Substitutions in an antibody Fv against a Strongyloidea apyrase

The target is an apyrase from Strongyloidea, possibly a single domain of it.

Target sequence: MRIRDAAGYPLPGYLTHEAVQWSDKLQKWLFLPRKASKTFFVESEDEKKGTNLLIKGSPDLRTFDVVHIGGEGVKHPDRGFSAFDFIPDTDDKLIVAIKSKEVEGSDPESYITVFDVDGNVLVEDQKLADNYKFEGIYFV

Starting Fv, numbered sequentially along each chain: VH: QVQLVQSGAEVKKPGSSVKVSCKASGGTKHSAFVSWVRQAPGQGLEWMGGILFILGLSNYAQKFQGRVTITADESTSTAYMELSSLRSEDTAVYYCARAGDDFTFNYFSYWGRGTLVTVSS VL: DIQMTQSPSTLSASVGDRVTITCRASEGIGYYLAWYQQKPGKAPKLLIYKALPRPSGVPSRFSGSRSGTEFTLTISSLQPDDFATYYCQQSLAFPRTFGGGTKVEIK

Predicted complex (target, then binder):
Amino acid sequence: MRIRDAAGYPLPGYLTHEAVQWSDKLQKWLFLPRKASKTFFVESEDEKKGTNLLIKGSPDLRTFDVVHIGGEGVKHPDRGFSAFDFIPDTDDKLIVAIKSKEVEGSDPESYITVFDVDGNVLVEDQKLADNYKFEGIYFV
Amino acid sequence: QVQLVQSGAEVKKPGSSVKVSCKASGGTKHSAFVSWVRQAPGQGLEWMGGILFILGLSNYAQKFQGRVTITADESTSTAYMELSSLRSEDTAVYYCARAGDDFTFNYFSYWGRGTLVTVSS
Amino acid sequence: DIQMTQSPSTLSASVGDRVTITCRASEGIGYYLAWYQQKPGKAPKLLIYKALPRPSGVPSRFSGSRSGTEFTLTISSLQPDDFATYYCQQSLAFPRTFGGGTKVEIK
């Protein structure tokens, strides 16, 4: 089974990824798709196809569970997930994620958000200073 | 288990500021999200905001935006709530509250005993 | 803001009675609801989270239920320790919002 089909975006739709992690503690692959569309790709429309999806895949990637972060609606469709990591000592149940807004004709923007693996939001999107693309998160 | 110890009662004049502390002990430090909830005499509960310690990220209720500052000192495991431009209607018991280590982050399993702030001329 | 309308505001009951407290959300919140108990001069205590489960240590006489945007806390057989004020709280949206409270008093 393809992850796109399991998430409800069969051809001619699409699902794009920049953020994927394996969790030994959950025994799951975790995906935060950047873009999702039920229709074919149109460049001018794609910048507003951001997701609120967390997809959990089985170890063999044969089954997938789809979670809607913060409920069914996408609050900020012009922001797409670009990175995430697990907050330490939470049994991989709490996720910090970065979204980027890359709209033609506008300066790039980055946002940080925190939610759990069931889609409960703890920290709503907050704009990061300096307006640069954030590629990774480290904890010590 | 998690314990939340709050600073003592305060009496303040209108227009001044108050800073209430909440020292957390026990539980995981990285998952510590401390919220502030107030209760005016004879009234219900009102969420003011909260902070995630490891990232220093705060959420505020719009009603308090611009008057409240919530901070954390990770080295002392202490959260602070500062409310400025005090009015008589800010007289309330101020609670800090936190989820348990079962990671149900949006539900308050642990509460401080409260800090009474009285605003009077 | 999501408004939580709680009813009744005051309820008189006797030990042994079955007590039902209702909370209605102004919009869909799924199962993102908690119930708290508060006694005079004390902090609230969590009774129910995610609309249904009880935390460890909460007596089984407390139960939660959901029908759409309407949530119910039931005390199956009221005990002397249960005379208190009860609050619901939605946990889906920011700001977190509480119901107005239900005071359960001795009849």
């Amino acid at each position: 089974m393809r992850i796109r089909d399991a998430a409800g975006y069969p051809l001619p739709g699409y699902l794009t990824h920049e953020a994927v992690q394996w969790s030994d503690k959950l025994q799951k692959w975790l995906f935060l798709p950047r873009k999702a569309s039920k229709t074919f790709f149109v460049e001018s429309e794609d910048e507003k196809k951001g997701t609120n999806l967390l997809i959990k895949g089985s170890p063999d990637l044969r089954t997938f569970d789809v979670v809607h972060i913060g409920g069914e609606g996408v609050k900020h469709p012009d922001r797409g997930f670009s990175a995430f990591d697990f907050i330490p000592d939470t049994d991989d149940k709490l996720i910090v994620a970065i979204k980027s807004k890359e709209v033609e004709g506008s300066d790039p923007e980055s946002y940080i958000t925190v939610f759990d693996v069931d889609g409960n939001v703890l920290v709503e999107d907050q704009k990061l200073a300096d307006n640069y693309k954030f590629e990774g998160i480290y904890f010590v | 288990q998690v314990q939340l110890v709050q600073s003592g009662a305060e009496v303040k004049k209108p227009g001044s500021s108050v800073k209430v502390s909440c020292k957390a002990s026990g539980g995981t430090k990285h998952s510590a999200f401390v919220s502030w909830v107030r209760q005016a005499p004879g009234q219900g509960l009102e969420w003011m905001g909260g902070i995630l310690f490891i990232l220093g990220l705060s959420n505020y209720a719009q009603k308090f935006q611009g008057r409240v500052t919530i901070t954390a000192d990770e080295s002392t495991s202490t959260a602070y709530m500062e409310l400025s431009s005090l009015r008589s209607e800010d007289t309330a018991v101020y609670y800090c509250a936190r989820a348990g280590d079962d990671f149900t982050f949006n539900y308050f399993s642990y509460w401080g005993r409260g800090t009474l702030v009285t605003v009077s001329s | 803001d999501i408004q939580m309308t709680q009813s009744p505001s005051t309820l008189s009951a006797s030990v042994g009675d079955r007590v039902t407290i209702t909370c209605r959300a102004s919009e869909g919140i799924g199962y993102y609801l908690a119930w708290y108990q508060q006694k005079p001069g004390k902090a609230p205590k969590l009774l129910i989270y995610k609309a249904l489960p009880r935390p460890s240590g909460v007596p089984s006489r407390f139960s939660g239920s959901r029908s759409g945007t309407e949530f119910t806390l039931t005390i199956s057989s009221l005990q002397p320790d249960d005379f208190a004020t009860y609050y619901c709280q939605q946990s889906l949206a920011f700001p977190r919002t509480f119901g107005g409270g239900t005071k359960v008093e001795i009849k």

All structures and binding effects here are computed predictions rather than measurements.

1. Problem: VH Leu55, in CDR-H2, rests against target Val96, and VL Tyr32, in CDR-L1, against target Asn120. How would you describe the impact of VH L55S with VL Y32D on binding? Solution: Negative, most likely, so the starting design remains the running best. VH Ser55 finds no lasting contact, and VL Asp32 only grazes Asn120. Both substitutions trade a bulky side chain for a small polar one, which probably costs packing, though their shares cannot be separated.

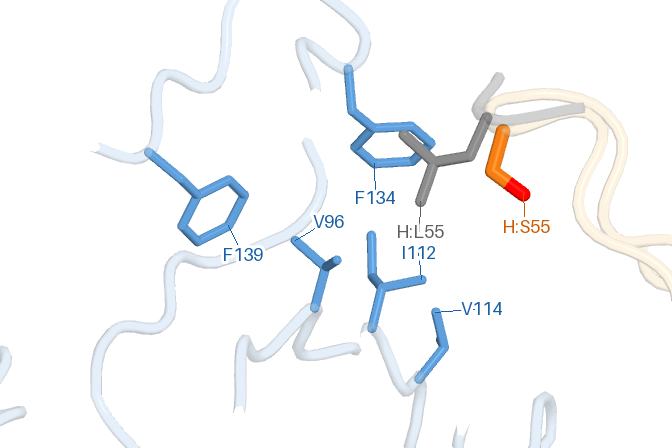
VH L55S near target Val96, Ile112, Val114, Phe134 and Phe139, with the old side chain gray, the new one orange and target residues blue. Only one of the repeated predictions is pictured each time, with dashes for its possible hydrogen bonds; the text counts only contacts that most of the models share.

2. Problem: VH Asp101, in CDR-H3, has no stable contact with the target. If you tried VH D101Y, what outcome for binding would you anticipate? Solution: A predicted decline, and the mutant is dropped. VH Tyr101 just brushes target Asp89, while nearby VH Phe103 loses target Thr90 and Asp91. The ring may unsettle the loop in this design while adding little of its own.

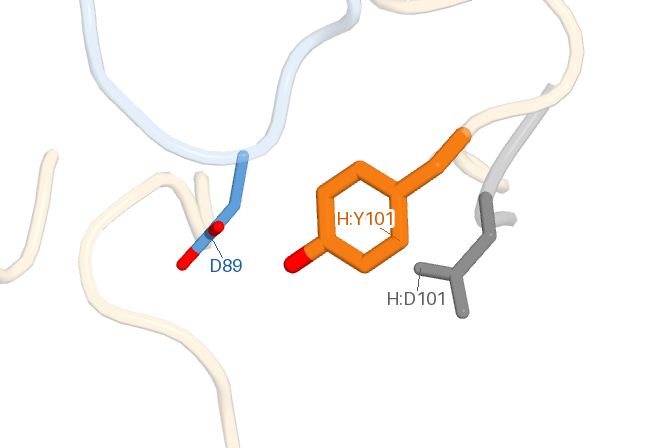
VH D101Y beside target Asp89.

3. Problem: VH Ser58, in CDR-H2, hydrogen-bonds through its backbone to target Gln126, and VH Phe103 lies against target Thr90, Asp91 and Lys93. What happens to binding in the VH S58A, VH F103E mutant? Solution: It likely stays put, and the running best is unchanged. VH Ala58 keeps the bond, which needs no particular side chain. VH Glu103 makes no persistent contact, while VH His30 gains a hydrogen bond to the backbone of target Pro88. The ring's packing on this polar loop appears dispensable.

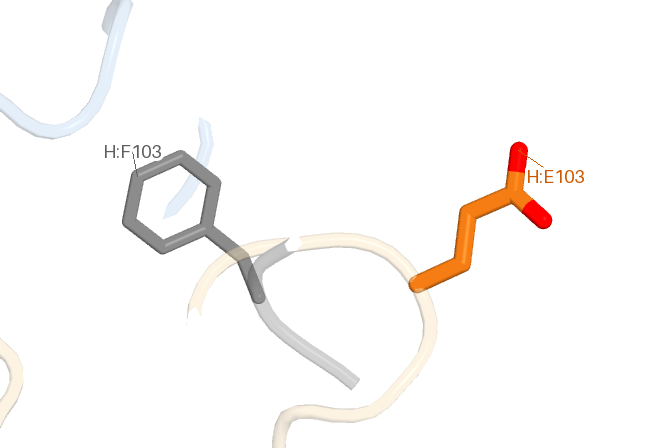
VH F103E, with the old binder overlaid on the new pose.

4. Problem: VL Tyr32 sits against target Asn120. Should I expect VL Y32W to leave binding intact, or change it? Solution: Change it, for the better, according to the prediction, and this mutant becomes the running best. VL Trp32 covers target Asp118 as well as Asn120, and VH Asn59 gains a hydrogen bond to the backbone of target Glu124. The broader indole ring probably spans more of this loop, which fits the decline of the mutant carrying the much smaller aspartate here.

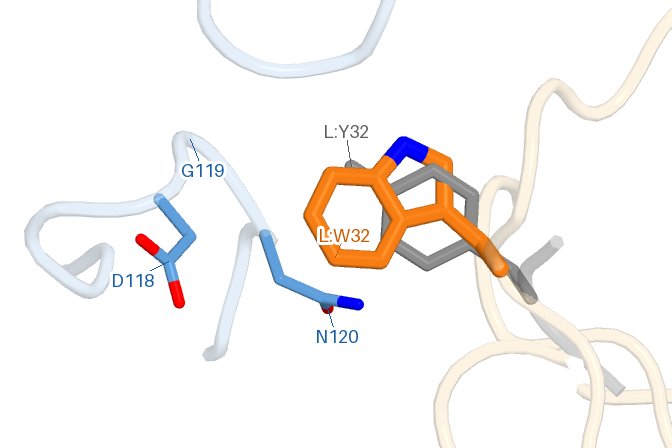
VL Y32W with target Asp118, Gly119 and Asn120.

5. Problem: In the running best, VH Phe103 touches target Asp89, Thr90, Asp91 and Lys93, and VL Phe94, in CDR-L3, touches target Val121, Leu122 and Glu124. Could VH F103Y with VL F94H give the binder a tighter hold? Solution: No, a looser hold is predicted, and neither is kept. VH Tyr103 loses Asp89. VL His94 hydrogen-bonds to the backbone of Val121 and Leu122 but stops packing against Val121, and VH Asn106 loses its own bond to that residue's backbone. A polar ring may suit this greasy spot poorly, although either substitution could be responsible.

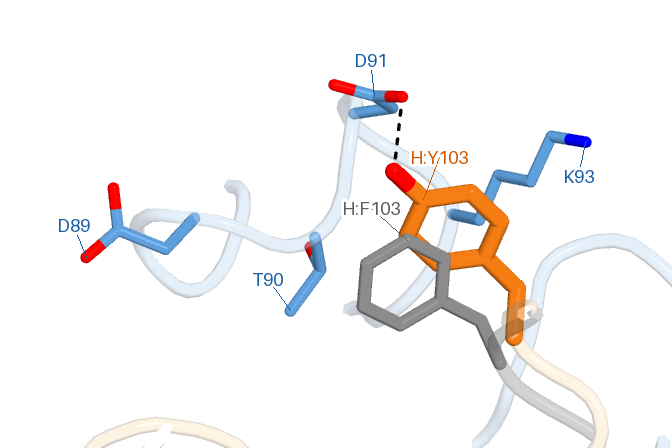
VH F103Y with target Asp89, Thr90, Asp91 and Lys93.

6. Problem: VL Phe94 lies across target Val121, Leu122 and Glu124. How would you describe the impact of VL F94Y alone on binding? Solution: Negative, most likely, so phenylalanine stays. VL Tyr94 retains the packing and adds hydrogen bonds to the backbone of Val121 and Leu122, so the contacts alone do not explain the result. As with histidine, burying a polar group may cost more in lost water interactions than the new bonds repay.

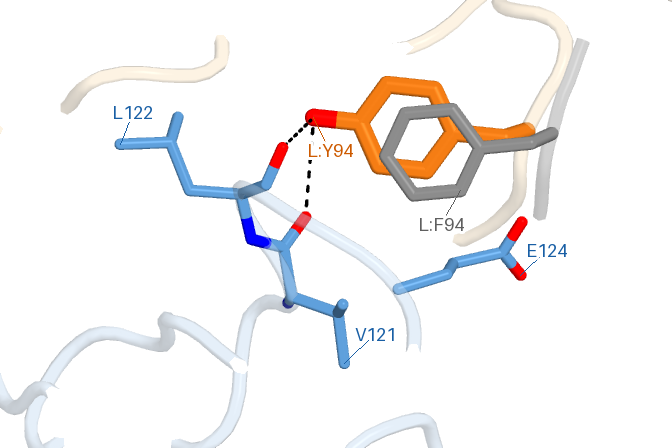
VL F94Y with target Val121, Leu122 and Glu124.

7. Problem: VH Leu57, in CDR-H2, nestles against target Ile112 and Val123, while VH Phe103 covers the target loop from Asp89 to Lys93. If you tried VH L57T with VH F103L, what outcome for binding would you anticipate? Solution: A steep predicted decline, and the pair is discarded. The mutant cannot be placed reliably on the target, so its contacts are unknown. Since position 103 has already tolerated glutamate, the likelier cause is the shorter, more polar threonine facing a hydrophobic patch, but it is not tested alone.

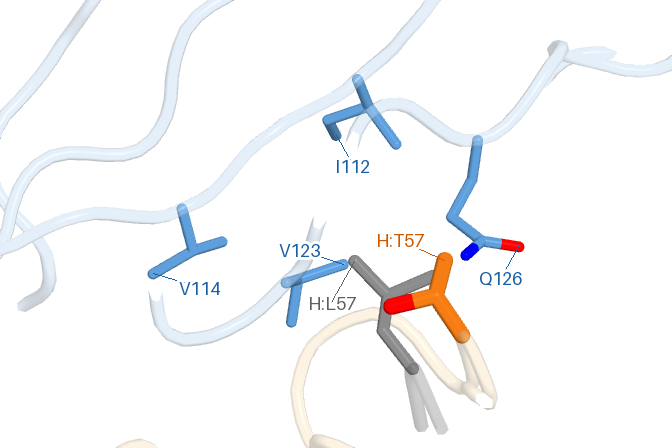
VH L57T with target Ile112, Val114, Val123 and Gln126.

8. Problem: VH Asn106, in CDR-H3, packs against and hydrogen-bonds to target Asn120. Both it and VL Arg96, in CDR-L3, bond to the backbone of target Val121. What happens to binding in the VH N106Q, VL R96K mutant? Solution: It likely goes down, and the running best stands. VH Gln106 keeps the backbone bond and packs against Asn120 and Leu122, but no longer bonds to Asn120. VL Lys96 hardly reaches Val121. Hydrogen bonds need precise geometry, so these conservative swaps may simply put their polar ends in the wrong places.

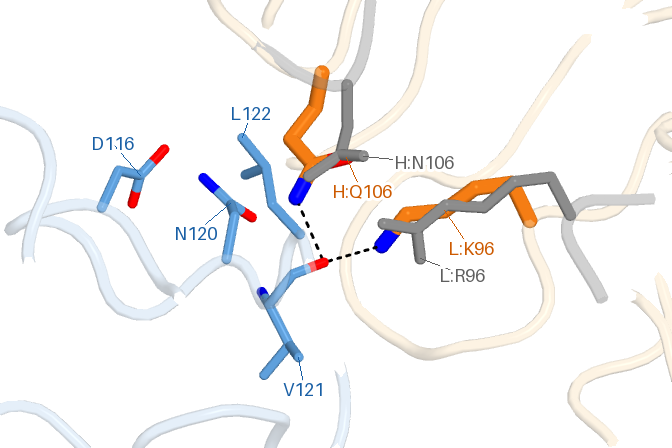
VH N106Q and VL R96K with target Asp116, Asn120, Val121 and Leu122.

9. Problem: VH Leu52, in CDR-H2, presses against Val114 on a target strand. Should I expect VH L52N to leave binding intact, or change it? Solution: Change it, much for the worse, by prediction, so leucine stays. No dependable arrangement of the complex emerges. Asparagine is close to leucine in size, which points to polarity as the cause: its amide would face hydrocarbon with nothing to bond to.

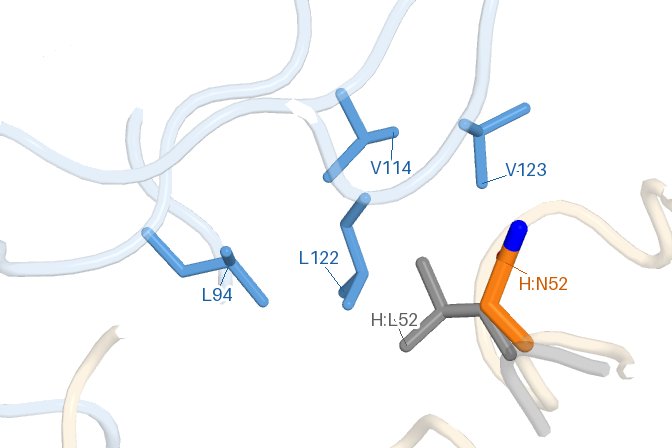
VH L52N, overlaid on the earlier design's pose, with target Leu94, Val114, Leu122 and Val123.

10. Problem: VL Phe94 contacts target Val121, Leu122 and Glu124. Could VL F94M give the binder a tighter hold? Solution: No, the predicted hold stays similar, and the substitution is not carried forward. VL Met94 keeps Val121 and Leu122. VH Asn59 gains packing with target Val123, and VL Leu92 forms a backbone bond with Val121. Meanwhile, VH Asn106 loses its hydrogen bonds and VL Lys50 its salt bridge to target Asp118. Position 94 seems to favor a nonpolar side chain without requiring an aromatic one.

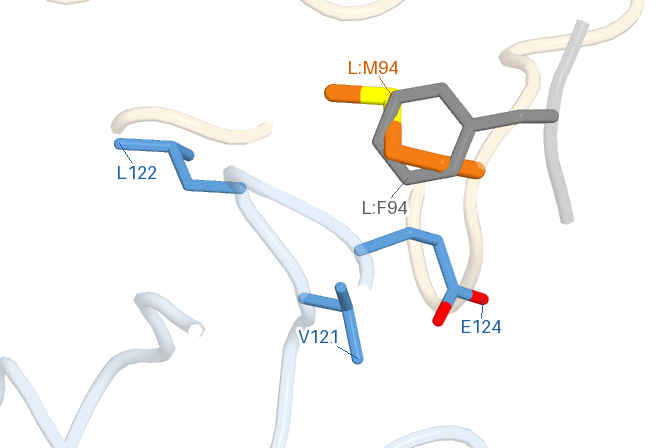
VL F94M with target Val121, Leu122 and Glu124.

11. Problem: VH Phe103 rests on target Asp89, Thr90, Asp91 and Lys93. How would you describe the impact on binding of VH F103E alone, now alongside VL Trp32? Solution: Negligible, most likely, and phenylalanine is retained. VH Glu103 forms a salt bridge with Lys93 but also approaches the like-charged target Asp118, so attraction and repulsion may cancel. Changes elsewhere are mixed too: for example, VH Leu52 gains target Val123 while VH Phe105 loses target Leu122.

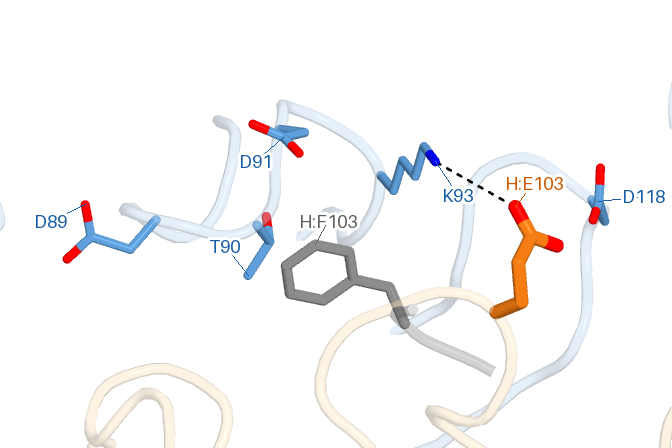
VH F103E with target Asp89, Thr90, Asp91, Lys93 and Asp118.

12. Problem: VH Asn106 bonds to target Asn120 and the Val121 backbone, and its neighbor VH Tyr107 only skims Asn120. If you tried VH N106D with VH Y107F, what outcome for binding would you anticipate? Solution: A predicted decline, so both are set aside. VH Asp106 barely reaches Asn120, and VH Phe107 has no regular contact. Aspartate lacks asparagine's hydrogen-bond donor and brings negative charge toward target Asp116, a plausible explanation, though the lost tyrosine hydroxyl may also matter.

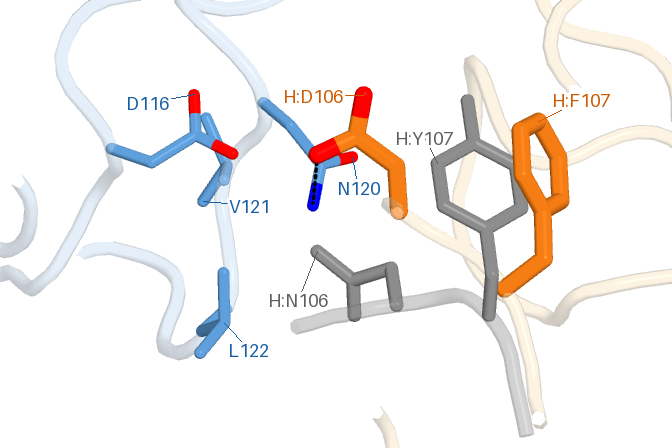
VH N106D and VH Y107F with target Asp116, Asn120, Val121 and Leu122.

13. Problem: VL Ala93, in CDR-L3, makes no sustained target contact, while VL Phe94 meets target Val121, Leu122 and Glu124. What happens to binding in the VL A93R, VL F94P mutant? Solution: It likely goes up, and both join VL Y32W in the running best. VL Arg93 packs against Val121 and hydrogen-bonds to the backbone of target Gly70, despite the like charge of target Lys75 nearby. VL Pro94 keeps Val121 and Glu124. VL Leu92 gains a backbone bond with Val121 and VH His30 a bond to target Asp89, while VH Asn106 lets go of Asn120 and VH Asn59 of Glu124. Arginine's reach and a loop stiffened by nonpolar proline could both help, but neither can be credited alone.

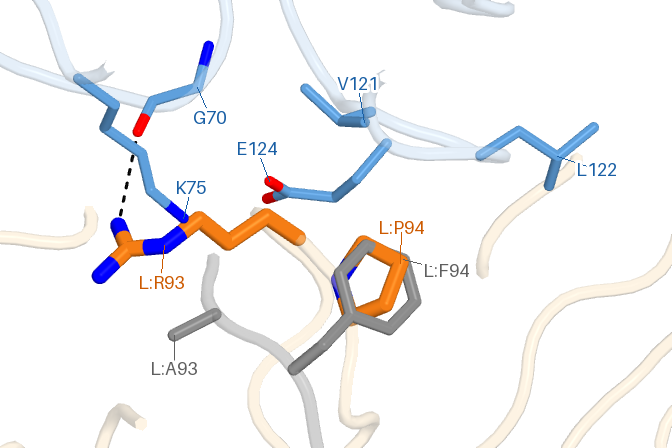
VL A93R and VL F94P with target Gly70, Lys75, Val121, Leu122 and Glu124.

14. Problem: VH Phe105, in CDR-H3, now packs against target Thr90, Lys93, Leu94 and Leu122. Should I expect VH F105S to leave binding intact, or change it? Solution: Leave it intact, the prediction says, and the running best is unchanged. VH Ser105 merely grazes target Asp116, and VH Phe103 loses Asp89, Asp91 and Lys93 on the target. The contacts do not explain why so much lost packing costs so little.

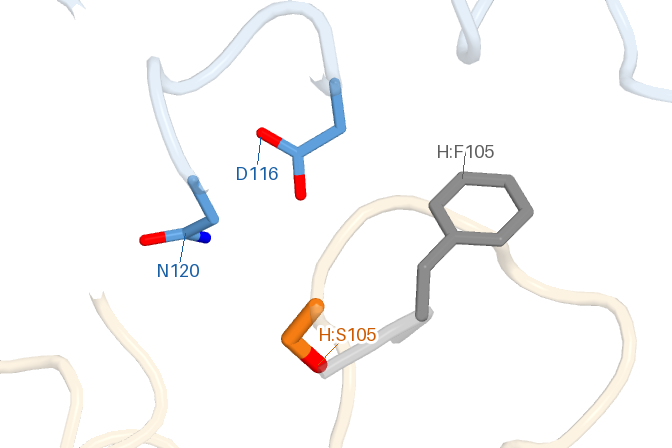
VH F105S, with the old binder overlaid on the new pose, near target Asp116 and Asn120.

15. Problem: VH Ser31, in CDR-H1, lightly touches target Asp89 and Thr90, and VH Asp101 still has no stable partner. Could VH S31I with VH D101Y give the binder a tighter hold? Solution: No, the predicted hold stays similar, and neither is adopted. VH Ile31 packs against Thr90, VH Tyr101 stays unengaged, and VH Asn59 regains its bond to target Glu124, while VH Ile54, Phe103 and Phe105 each lose some packing. Either isoleucine offsets the earlier cost of D101Y, or that cost depends on the surrounding design.

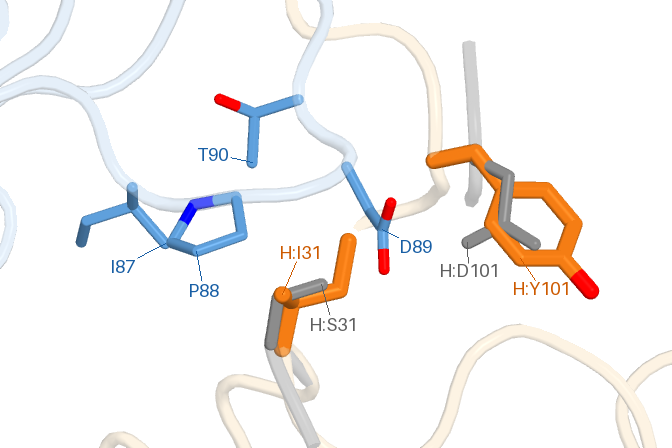
VH S31I and VH D101Y with target Ile87, Pro88, Asp89 and Thr90.

16. Problem: VH Phe33, in CDR-H1, leans on target Leu122, and VH Leu55 on target Val96 and Phe139. How would you describe the impact of VH F33I with VH L55Y on binding? Solution: Negligible, most likely, so the running best holds. VH Ile33 keeps Leu122. VH Tyr55 meets target Ile87, Val96 and Phe134, but neither it nor VH Ile54 touches Phe139 any longer. Unlike serine, tyrosine preserves bulk here, and one set of hydrophobic contacts seems to replace another.

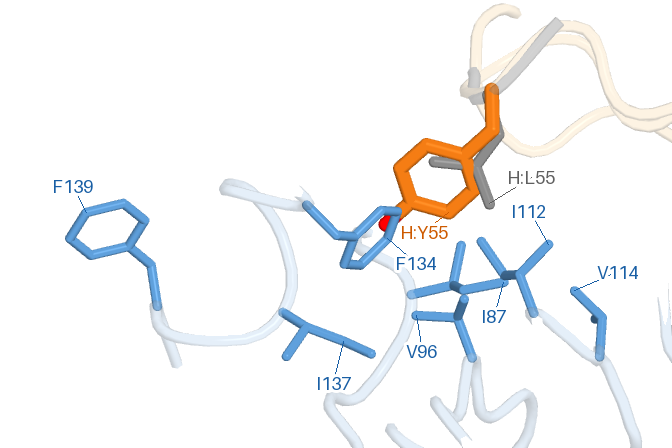
VH L55Y with target Ile87, Val96, Phe134 and Phe139.

17. Problem: VL Leu92, in CDR-L3, packs against target Gly70 and shares a backbone hydrogen bond with target Val121. If you tried VL L92Y, what outcome for binding would you anticipate? Solution: A predicted decline, and leucine stays. VL Tyr92 keeps both interactions and adds packing and a hydrogen bond at the backbone of target Gly71. These contacts do not account for the loss, though confining a glycine-rich loop could carry a cost.

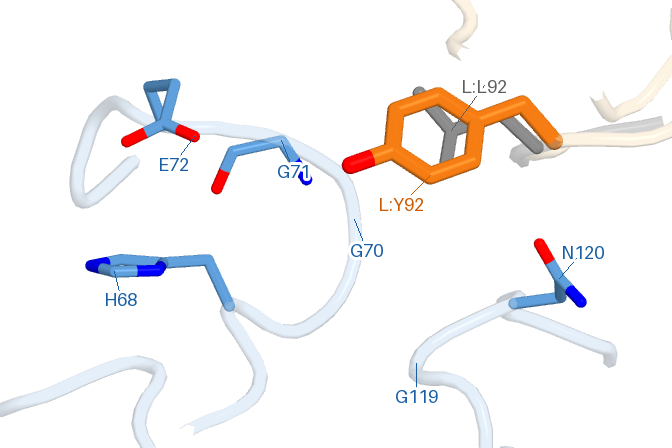
VL L92Y with target Gly70, Gly71, Gly119 and Asn120.

The best design overall is mutant 13, carrying VL Y32W, A93R and F94P. It is predicted to bind better than the starting Fv, with a confidently modelled interface.

Final sequence: VH: QVQLVQSGAEVKKPGSSVKVSCKASGGTKHSAFVSWVRQAPGQGLEWMGGILFILGLSNYAQKFQGRVTITADESTSTAYMELSSLRSEDTAVYYCARAGDDFTFNYFSYWGRGTLVTVSS VL: DIQMTQSPSTLSASVGDRVTITCRASEGIGYWLAWYQQKPGKAPKLLIYKALPRPSGVPSRFSGSRSGTEFTLTISSLQPDDFATYYCQQSLRPPRTFGGGTKVEIK

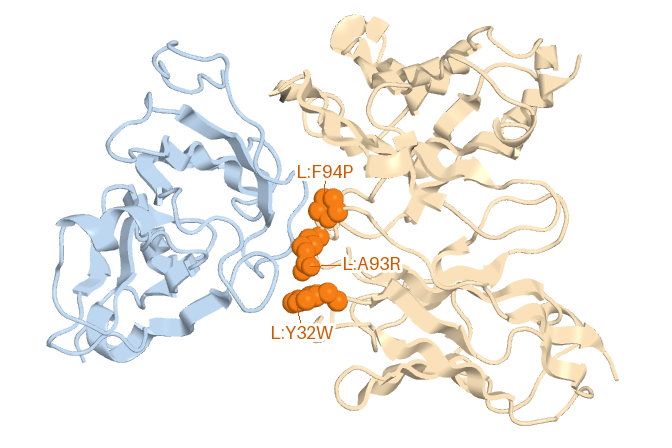
The final complex, with the target pale blue, the binder pale orange and side chains that differ from the start as orange spheres.

So what does this target want? The predictions favor hydrophobic CDR-H2 side chains over its nonpolar strands: VH Leu52 against target Val114, VH Leu57 against Ile112 and Val123, and a bulky VH residue 55 against Val96. The evidence is clearest at position 52, since the others change only in pairs.

Along the target loop from Asp118 to Glu124, they favor a broad ring at VL 32 and a nonpolar residue at VL 94, best of all proline paired with VL Arg93. They also favor keeping VL Leu92, VL Arg96 and VH Asn106, the last two on paired evidence. VH Phe103 and Phe105 look well packed but appear replaceable, by glutamate and serine respectively.

The predictions argue against smaller or more polar replacements for the CDR-H2 leucines, polar rings at VL 94, and tyrosine at VL 92. An added hydrogen bond is no guarantee either, as several mutants gain one and are still predicted to bind less well.